An arginine-rich surface with an exposed aromatic ring poses two chemical problems at once: a partner must accommodate the positive charges and cover the nonpolar face beside them. Such was the site on this target, a DNA-binding transcriptional regulator of the MerR family from Actinomycetes. The binder was a helical miniprotein of 83 residues.

Target sequence: MAESLLDIAEVAERSGLAPSALRFYENRGLIASAGRNGLRRTYRPEVLDRLALIACARGAGFTIAEIARFLLATPDDTKLRAHMAEKARALEEDIARLTRMRDGLRHASTCMHEPLVECPDFKHSFRRSAALTEPSPGR

Starting binder sequence: SEEVEELIEKIEELAEEIKERAEAGELSEEVAQEILAQFKENLDRLYELDPEAVADQAFDRMYRILLAVDEEFADKIFERLFQ

Predicted complex (target, then binder):
Amino acid sequence: MAESLLDIAEVAERSGLAPSALRFYENRGLIASAGRNGLRRTYRPEVLDRLALIACARGAGFTIAEIARFLLATPDDTKLRAHMAEKARALEEDIARLTRMRDGLRHASTCMHEPLVECPDFKHSFRRSAALTEPSPGR
Amino acid sequence: SEEVEELIEKIEELAEEIKERAEAGELSEEVAQEILAQFKENLDRLYELDPEAVADQAFDRMYRILLAVDEEFADKIFERLFQ
Repeated sequence: MAESLLDIAEVAERSGLAPSALRFYENRGLIASAGRNGLRRTYRPEVLDRLALIACARGAGFTIAEIARFLLATPDDTKLRAHMAEKARALEEDIARLTRMRDGLRHASTCMHEPLVECPDFKHSFRRSAALTEPSPGR
Repeated sequence: SEEVEELIEKIEELAEEIKERAEAGELSEEVAQEILAQFKENLDRLYELDPEAVADQAFDRMYRILLAVDEEFADKIFERLFQ
């Protein structure tokens, strides 16, 4: 038994998930309870790391069924690993887009154009965030 | 407490409604989602008030009812609502 077990309310609070979501995950085999303390269901603290992994995978667009496979996967599952790489590439595109938007807003906060939306650098950042209209130029 | 008793009664009512509709062949995805959204709201409130064994039993009953309809059906709705 772990030295410090958490009840379902503590896990919910610390993970940001509703207790009903934790029960659903348990029924799907994504997490496991450690037993009960009286009437209260308990979990090992390591469940929080598992829940963070599940949240990350769901944020990347994996379904619960795909995550269940992922939790059992070995390096031999080349299709799943290729799918993971594809999800990572999509996130990289999102990061690049948000970075350009952040840079545009940061510039606009110091820009003297009237109105601010007519700033060329702001308009450029917004265009790049919205579409793939300008290929990377050479140096 | 009185709030706990009211929550348990509502939860049981919602579970019976979904069971009856399922048995009658009248449980669409939309209807199931509506009933389960109310169920989830009351169930999570019940968990906050600390009767975990009762809340666990209620969740297990509702999940079994939906699994009896179809496993993919149950998973789809639960995945959407229970995050």

All structures and outcomes described here were computed, with each modelled complex judged at its interface, and none was measured.

In the starting model, the binder's second helix presented Asp44 to target Ser20 and Tyr47 to target Ile8 and Pro19. On its third helix, Glu52, Asp56 and Asp60 faced a group of target arginines. Binder Phe59, Tyr63, Phe78 and Phe82 surrounded target Phe24, while Asp75 and Glu79 on the fourth helix reached target Arg28 and Arg58, respectively. Each mutant was compared with the parent sequence, meaning the best binder up to that point.

D44R made predicted binding much weaker. Binder Asp44 had hydrogen-bonded to target Ser20, including its backbone, whereas the mutant could not be placed reliably on the target. Arginine is long, positive and a hydrogen-bond donor, so it was probably a poor substitute for a short acceptor on an already cationic surface.

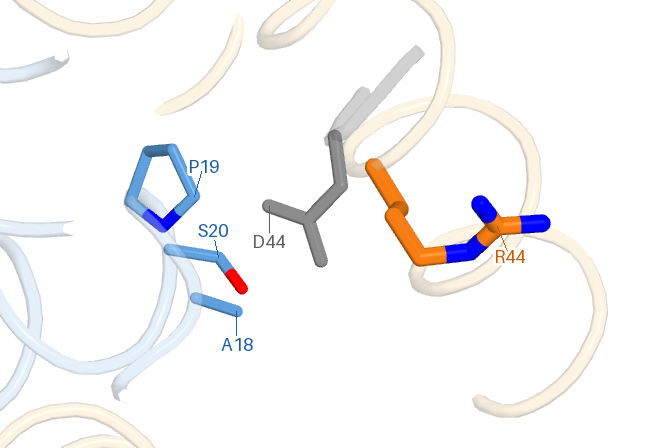
D44R overlaid on the parent pose near target Ala18, Pro19 and Ser20, with the old side chain in gray, the new one in orange and target residues in blue. Each close-up shows one of several predicted models, with close polar atoms joined by dashes; a bond that most other predictions lack is treated as absent in the text.

L43Y+D44Y+D60S+F82H brought a large predicted loss. In the parent, Leu43 had grazed target Ser20, Asp44 had hydrogen-bonded to it, Asp60 had paired with target Arg23, and Phe82 had rested against target Ser20, Ala21 and Phe24. No dependable complex emerged, and the loss could not be apportioned among the changes.

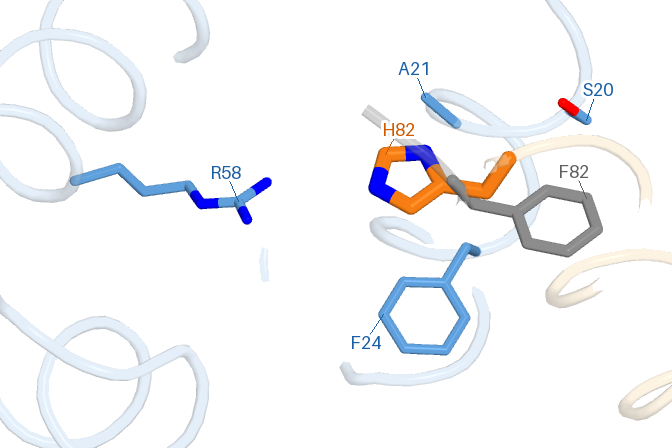
F82H beside target Ser20, Ala21, Phe24 and Arg58.

D44S+A53G+F59V+E79M underperformed badly in silico. Its changes shortened the partner of target Ser20, trimmed an alanine at the fringe of target Arg36 and Leu39, removed a ring from target Arg23 and Phe24, and replaced a glutamate that had hydrogen-bonded to the backbone of target Ile64. Any of these might have contributed, and the mutant's position on the target was uncertain.

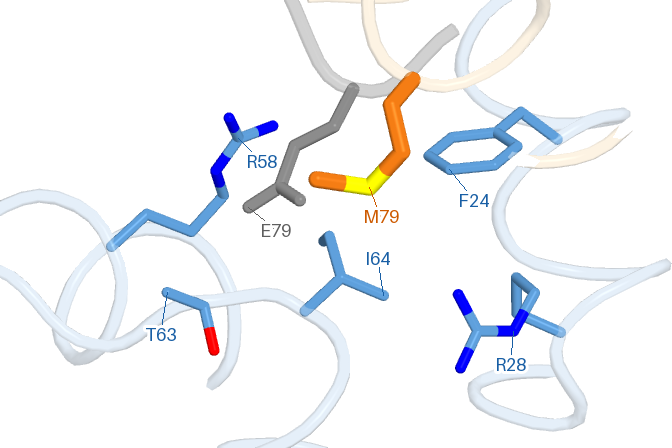
E79M overlaid on the parent pose near target Phe24, Arg28, Arg58, Thr63 and Ile64.

For L43I+E52A+D56T+Y63N, predicted affinity was far lower. Binder Glu52 had hydrogen-bonded to the backbone of target Arg41, and Asp56 had formed salt bridges with target Arg23, Arg36 and Arg41. Removing both acids plausibly left those arginines poorly compensated. However, the ring of Tyr63 and the peripheral Leu43 were also replaced, and there was no credible docked structure to distinguish the effects.

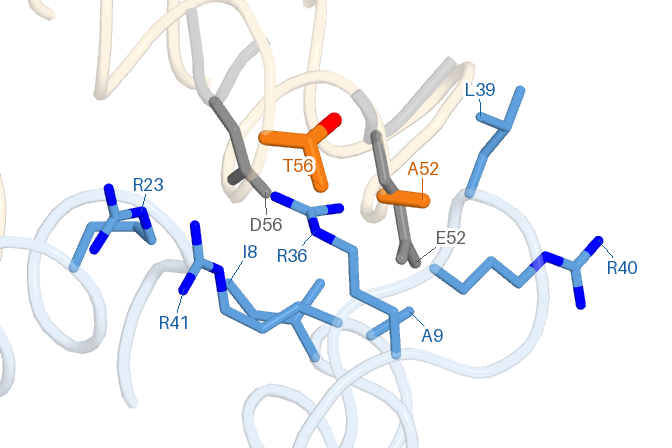
E52A and D56T overlaid on the parent pose near target Ile8, Arg23, Arg36, Arg40 and Arg41.

D50H+F59Q+Y63H+E79K also produced a large predicted loss. Binder Asp50 had made no lasting contact, but Phe59 and Tyr63 had both covered target Phe24, and Glu79 had lain near target Arg58. More polar groups over the ring and a charge reversal near an arginine were both plausible liabilities. The binding geometry remained unresolved.

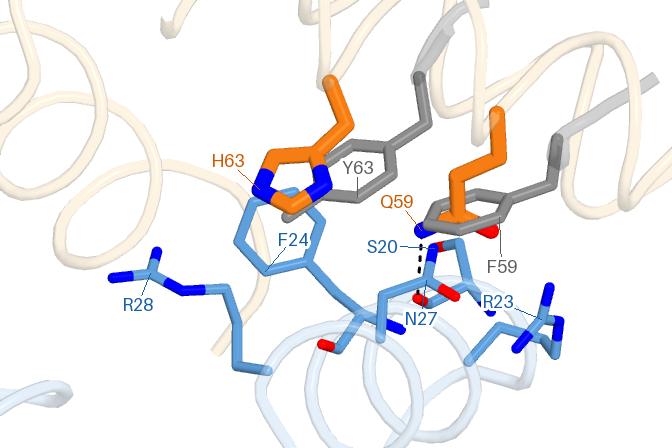
F59Q and Y63H beside target Ser20, Arg23, Phe24, Asn27 and Arg28.

With Y63R, predicted binding was weaker. Binder Tyr63 had lain against target Phe24 and Asn27. The arginine still touched Asn27 and gained a hydrogen bond to it, but no longer reached Phe24. Elsewhere, binder Glu52 gained a salt bridge with target Arg41. The new polar contacts apparently did not repay the loss of aromatic cover, and the starting binder remained the parent sequence.

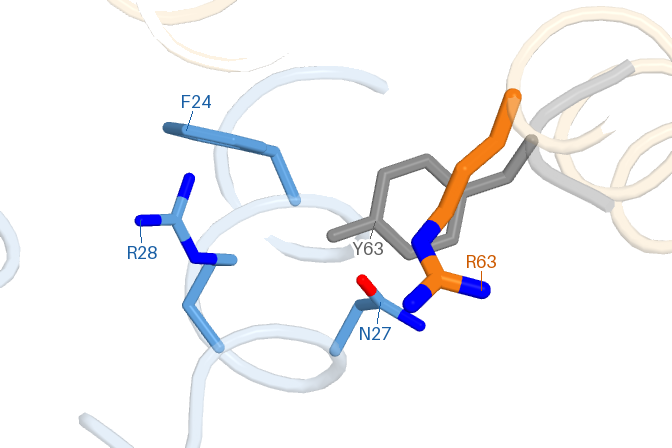
Y63R beside target Phe24, Asn27 and Arg28.

D56Y lowered predicted affinity sharply. The aspartate had sat among target Arg23, Arg36 and Arg41, pairing with each, whereas the tyrosine mutant had no trustworthy placement. An aromatic ring can stack against arginine, but it cannot balance the charge, which this cluster appeared to need.

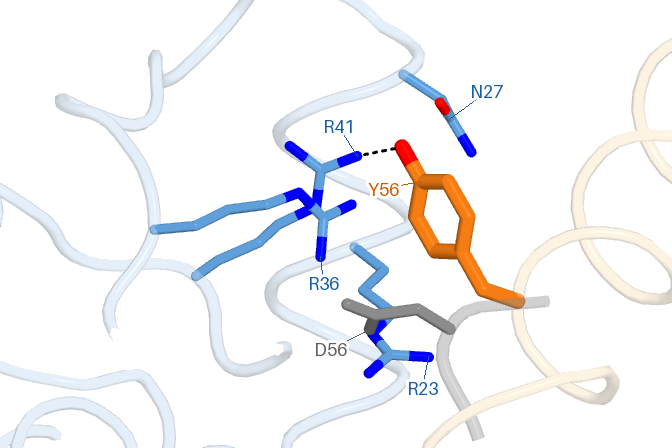
D56Y among target Arg23, Asn27, Arg36 and Arg41.

L66V gave a predicted gain and became the parent sequence. Neither leucine nor valine at this position on the binder's third helix made persistent contact with the target. Elsewhere, binder Tyr47 gained contact with target Ser20, while Asp44 lost its hydrogen bond to that serine's backbone. A subtle adjustment between the binder's helices was possible, but the contacts did not explain the gain.

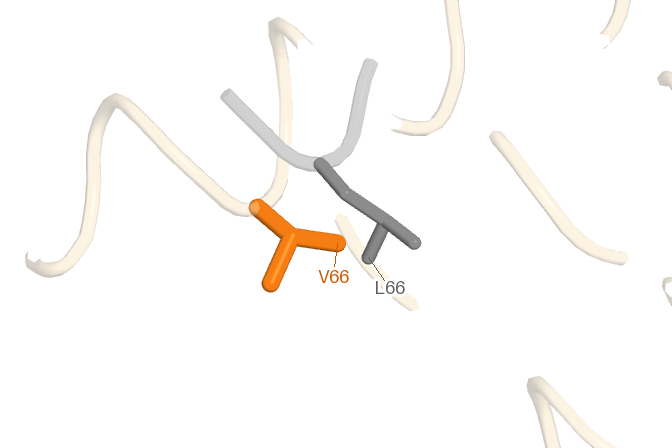
L66V, with no target residue close enough to be drawn.

E52D+F59L+E71R+F78K fell far below the new parent in predicted affinity. The changes shortened the acid that had paired with target Arg41, removed the Phe59 and Phe78 rings from target Phe24, and put a positive charge at binder position 71, near target Arg28. The complex could not be modelled with confidence, and no single change could be blamed.

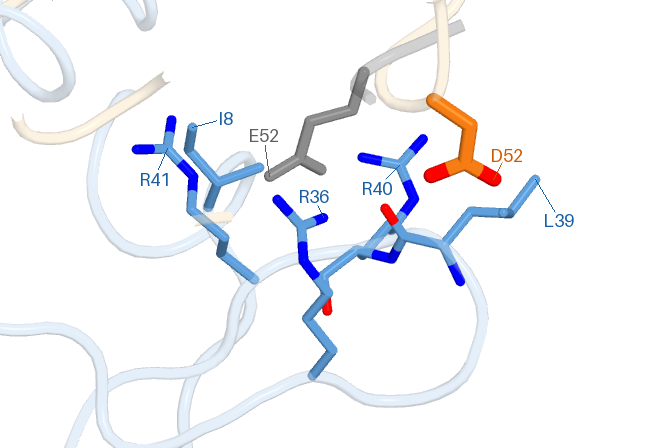
E52D overlaid on the parent pose near target Ile8, Arg36, Leu39, Arg40 and Arg41.

L43V outperformed the parent in silico and was carried forward alongside L66V. Valine, like leucine, only brushed target Ser20, and the differences lay with its neighbors. Binder Asp44 recovered its hydrogen bond to the Ser20 backbone, and Tyr47 exchanged contact with Ser20 for contact with target Ile8 and Arg23. The smaller side chain may have let the second helix settle more favorably.

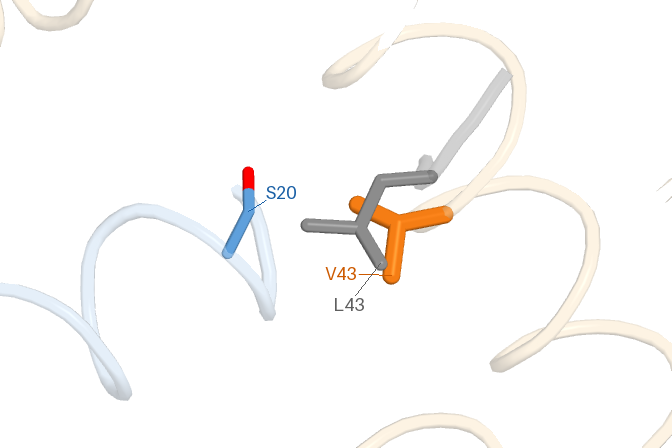
L43V beside target Ser20.

Predicted binding was much weaker with D56I. Isoleucine made nonpolar contact with target Ile8 and Arg23, but the aspartate's salt bridges to target Arg23, Arg36 and Arg41 were gone. Binder Asp44 also lost its bond to the target Ser20 backbone, and Tyr47 lost contact with target Arg23. Together with D56Y, this suggested that hydrophobic bulk could not replace negative charge at this position.

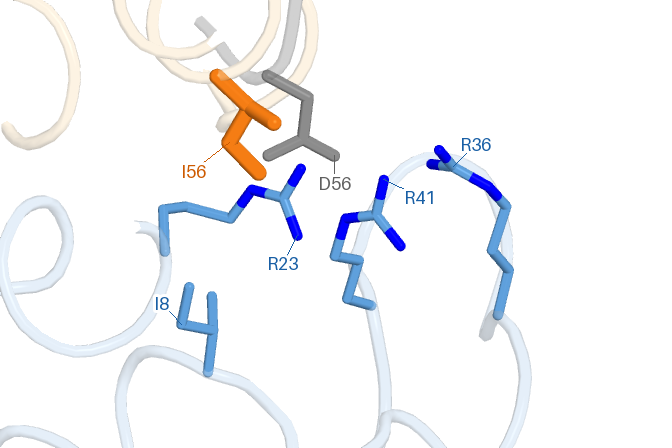
D56I among target Ile8, Arg23, Arg36 and Arg41.

E41V left predicted affinity essentially unchanged and was not retained. Neither side chain at this position on the binder's second helix engaged the target steadily. Binder Tyr47 lost its contact with target Arg23 at no evident cost.

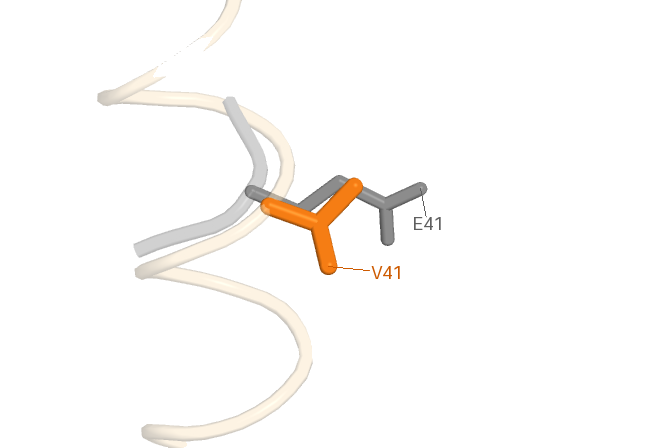
E41V, with no target residue close enough to be drawn.

I8V was likewise neutral in silico and was set aside. The binder's own Ile8 lay on its first helix, outside the interface, and shortening it by a carbon neither made nor broke a target contact.

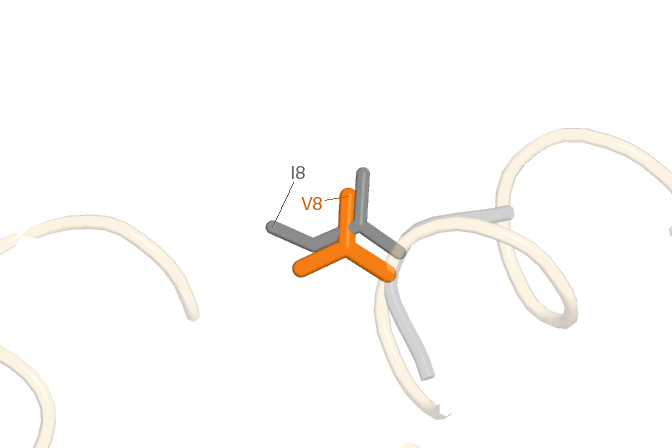
I8V in the binder, with no target residue close enough to be drawn.

D44E+Y47M+D75S+E79L caused a large predicted loss. In the parent, Asp44 and Tyr47 had held the target around Pro19 and Ser20, Asp75 had paired with target Arg28, and Glu79 had hydrogen-bonded to the target Ile64 backbone. The mutant had no well-defined binding mode. Although it kept an acid at position 44, the accompanying changes obscured whether the longer glutamate could have served there.

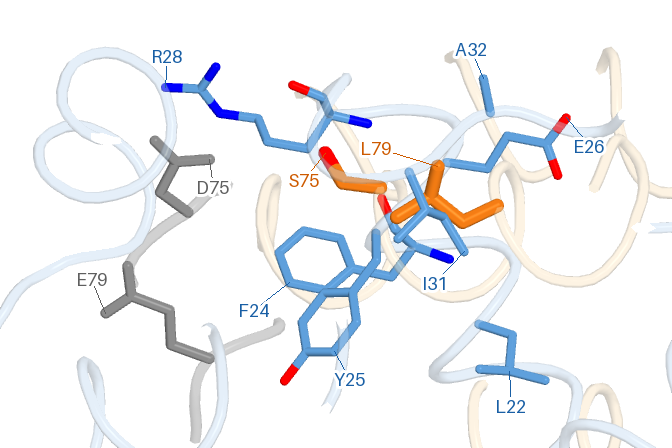
E79L and D75S overlaid on the parent pose near target Phe24, Tyr25, Glu26 and Arg28.

With E79D, predicted binding was about the same, and the parent sequence was kept. The shorter acid gave up the hydrogen bond to the target Ile64 backbone and the contact with target Thr63, but formed a salt bridge with target Arg58. It still touched Ile64 and kept a backbone hydrogen bond with Arg58. One polar interaction seemed to offset the other.

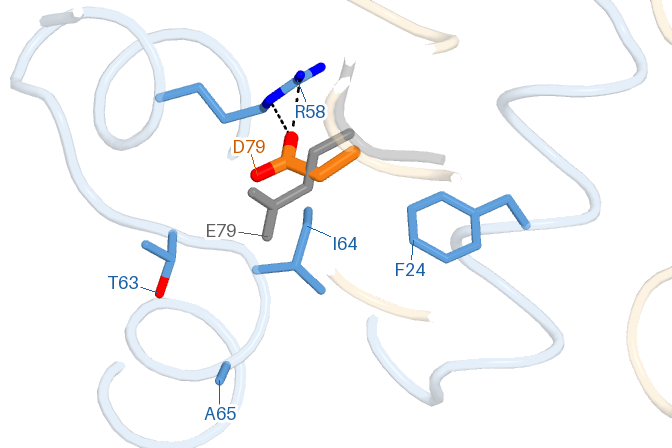
E79D beside target Phe24, Arg58, Thr63, Ile64 and Ala65.

A22Q+E41V+P51E+E71Q raised predicted affinity and became the parent sequence. Binder positions 22, 41 and 51 had no sustained target contact before or after. Gln71 rested against target Arg28, where Glu71 had by then formed a salt bridge, and binder Asp56 lost its salt bridge with target Arg36. These contacts did not account for the gain. E41V had been neutral alone, and none of the other changes was tested separately.

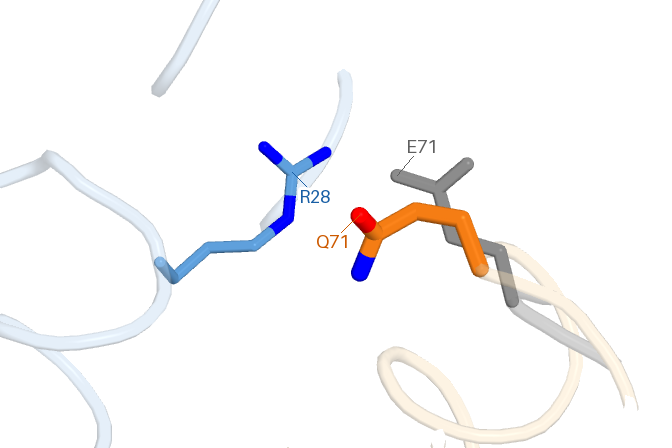
E71Q beside target Arg28.

That mutant was the best design overall, with much stronger predicted binding than the starting binder and a confidently modelled interface. It carried A22Q+E41V+L43V+P51E+L66V+E71Q.

Final binder sequence: SEEVEELIEKIEELAEEIKERQEAGELSEEVAQEILAQFKVNVDRLYELDEEAVADQAFDRMYRIVLAVDQEFADKIFERLFQ

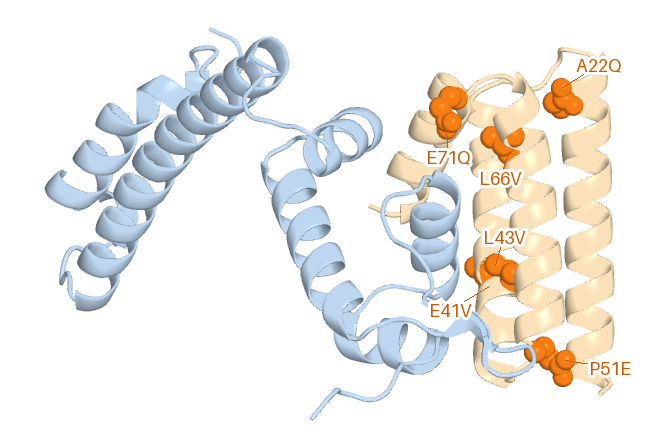
The final complex, with the target in pale blue, the binder in pale orange and side chains that differ from the start as orange spheres.

The predictions favored a binder that met the target's arginines with acids and surrounded its Phe24 with aromatic rings. The clearest preferences were for Asp56, paired with target Arg23 and Arg41, and for Asp44, a short hydrogen-bond acceptor at target Ser20. In the final model, binder Asp50 and Glu52 also paired with target Arg40, Asp60 with Arg23, and Asp75 with Arg28, though their individual contributions were untested. Either glutamate or aspartate served at binder position 79, near target Arg58 and Ile64.

Binder Phe59, Tyr63, Phe78 and Phe82 supplied the cover for target Phe24, with only Tyr63 probed alone, while Tyr47 covered target Ile8 and Pro19. The predictions disfavored arginine at binder positions 44 and 63, hydrophobic residues at 56, and replacing several central contacts at once. The predicted gains came from the margins of the interface and beyond, including valines at binder positions 43 and 66, with the central acids and rings left in place.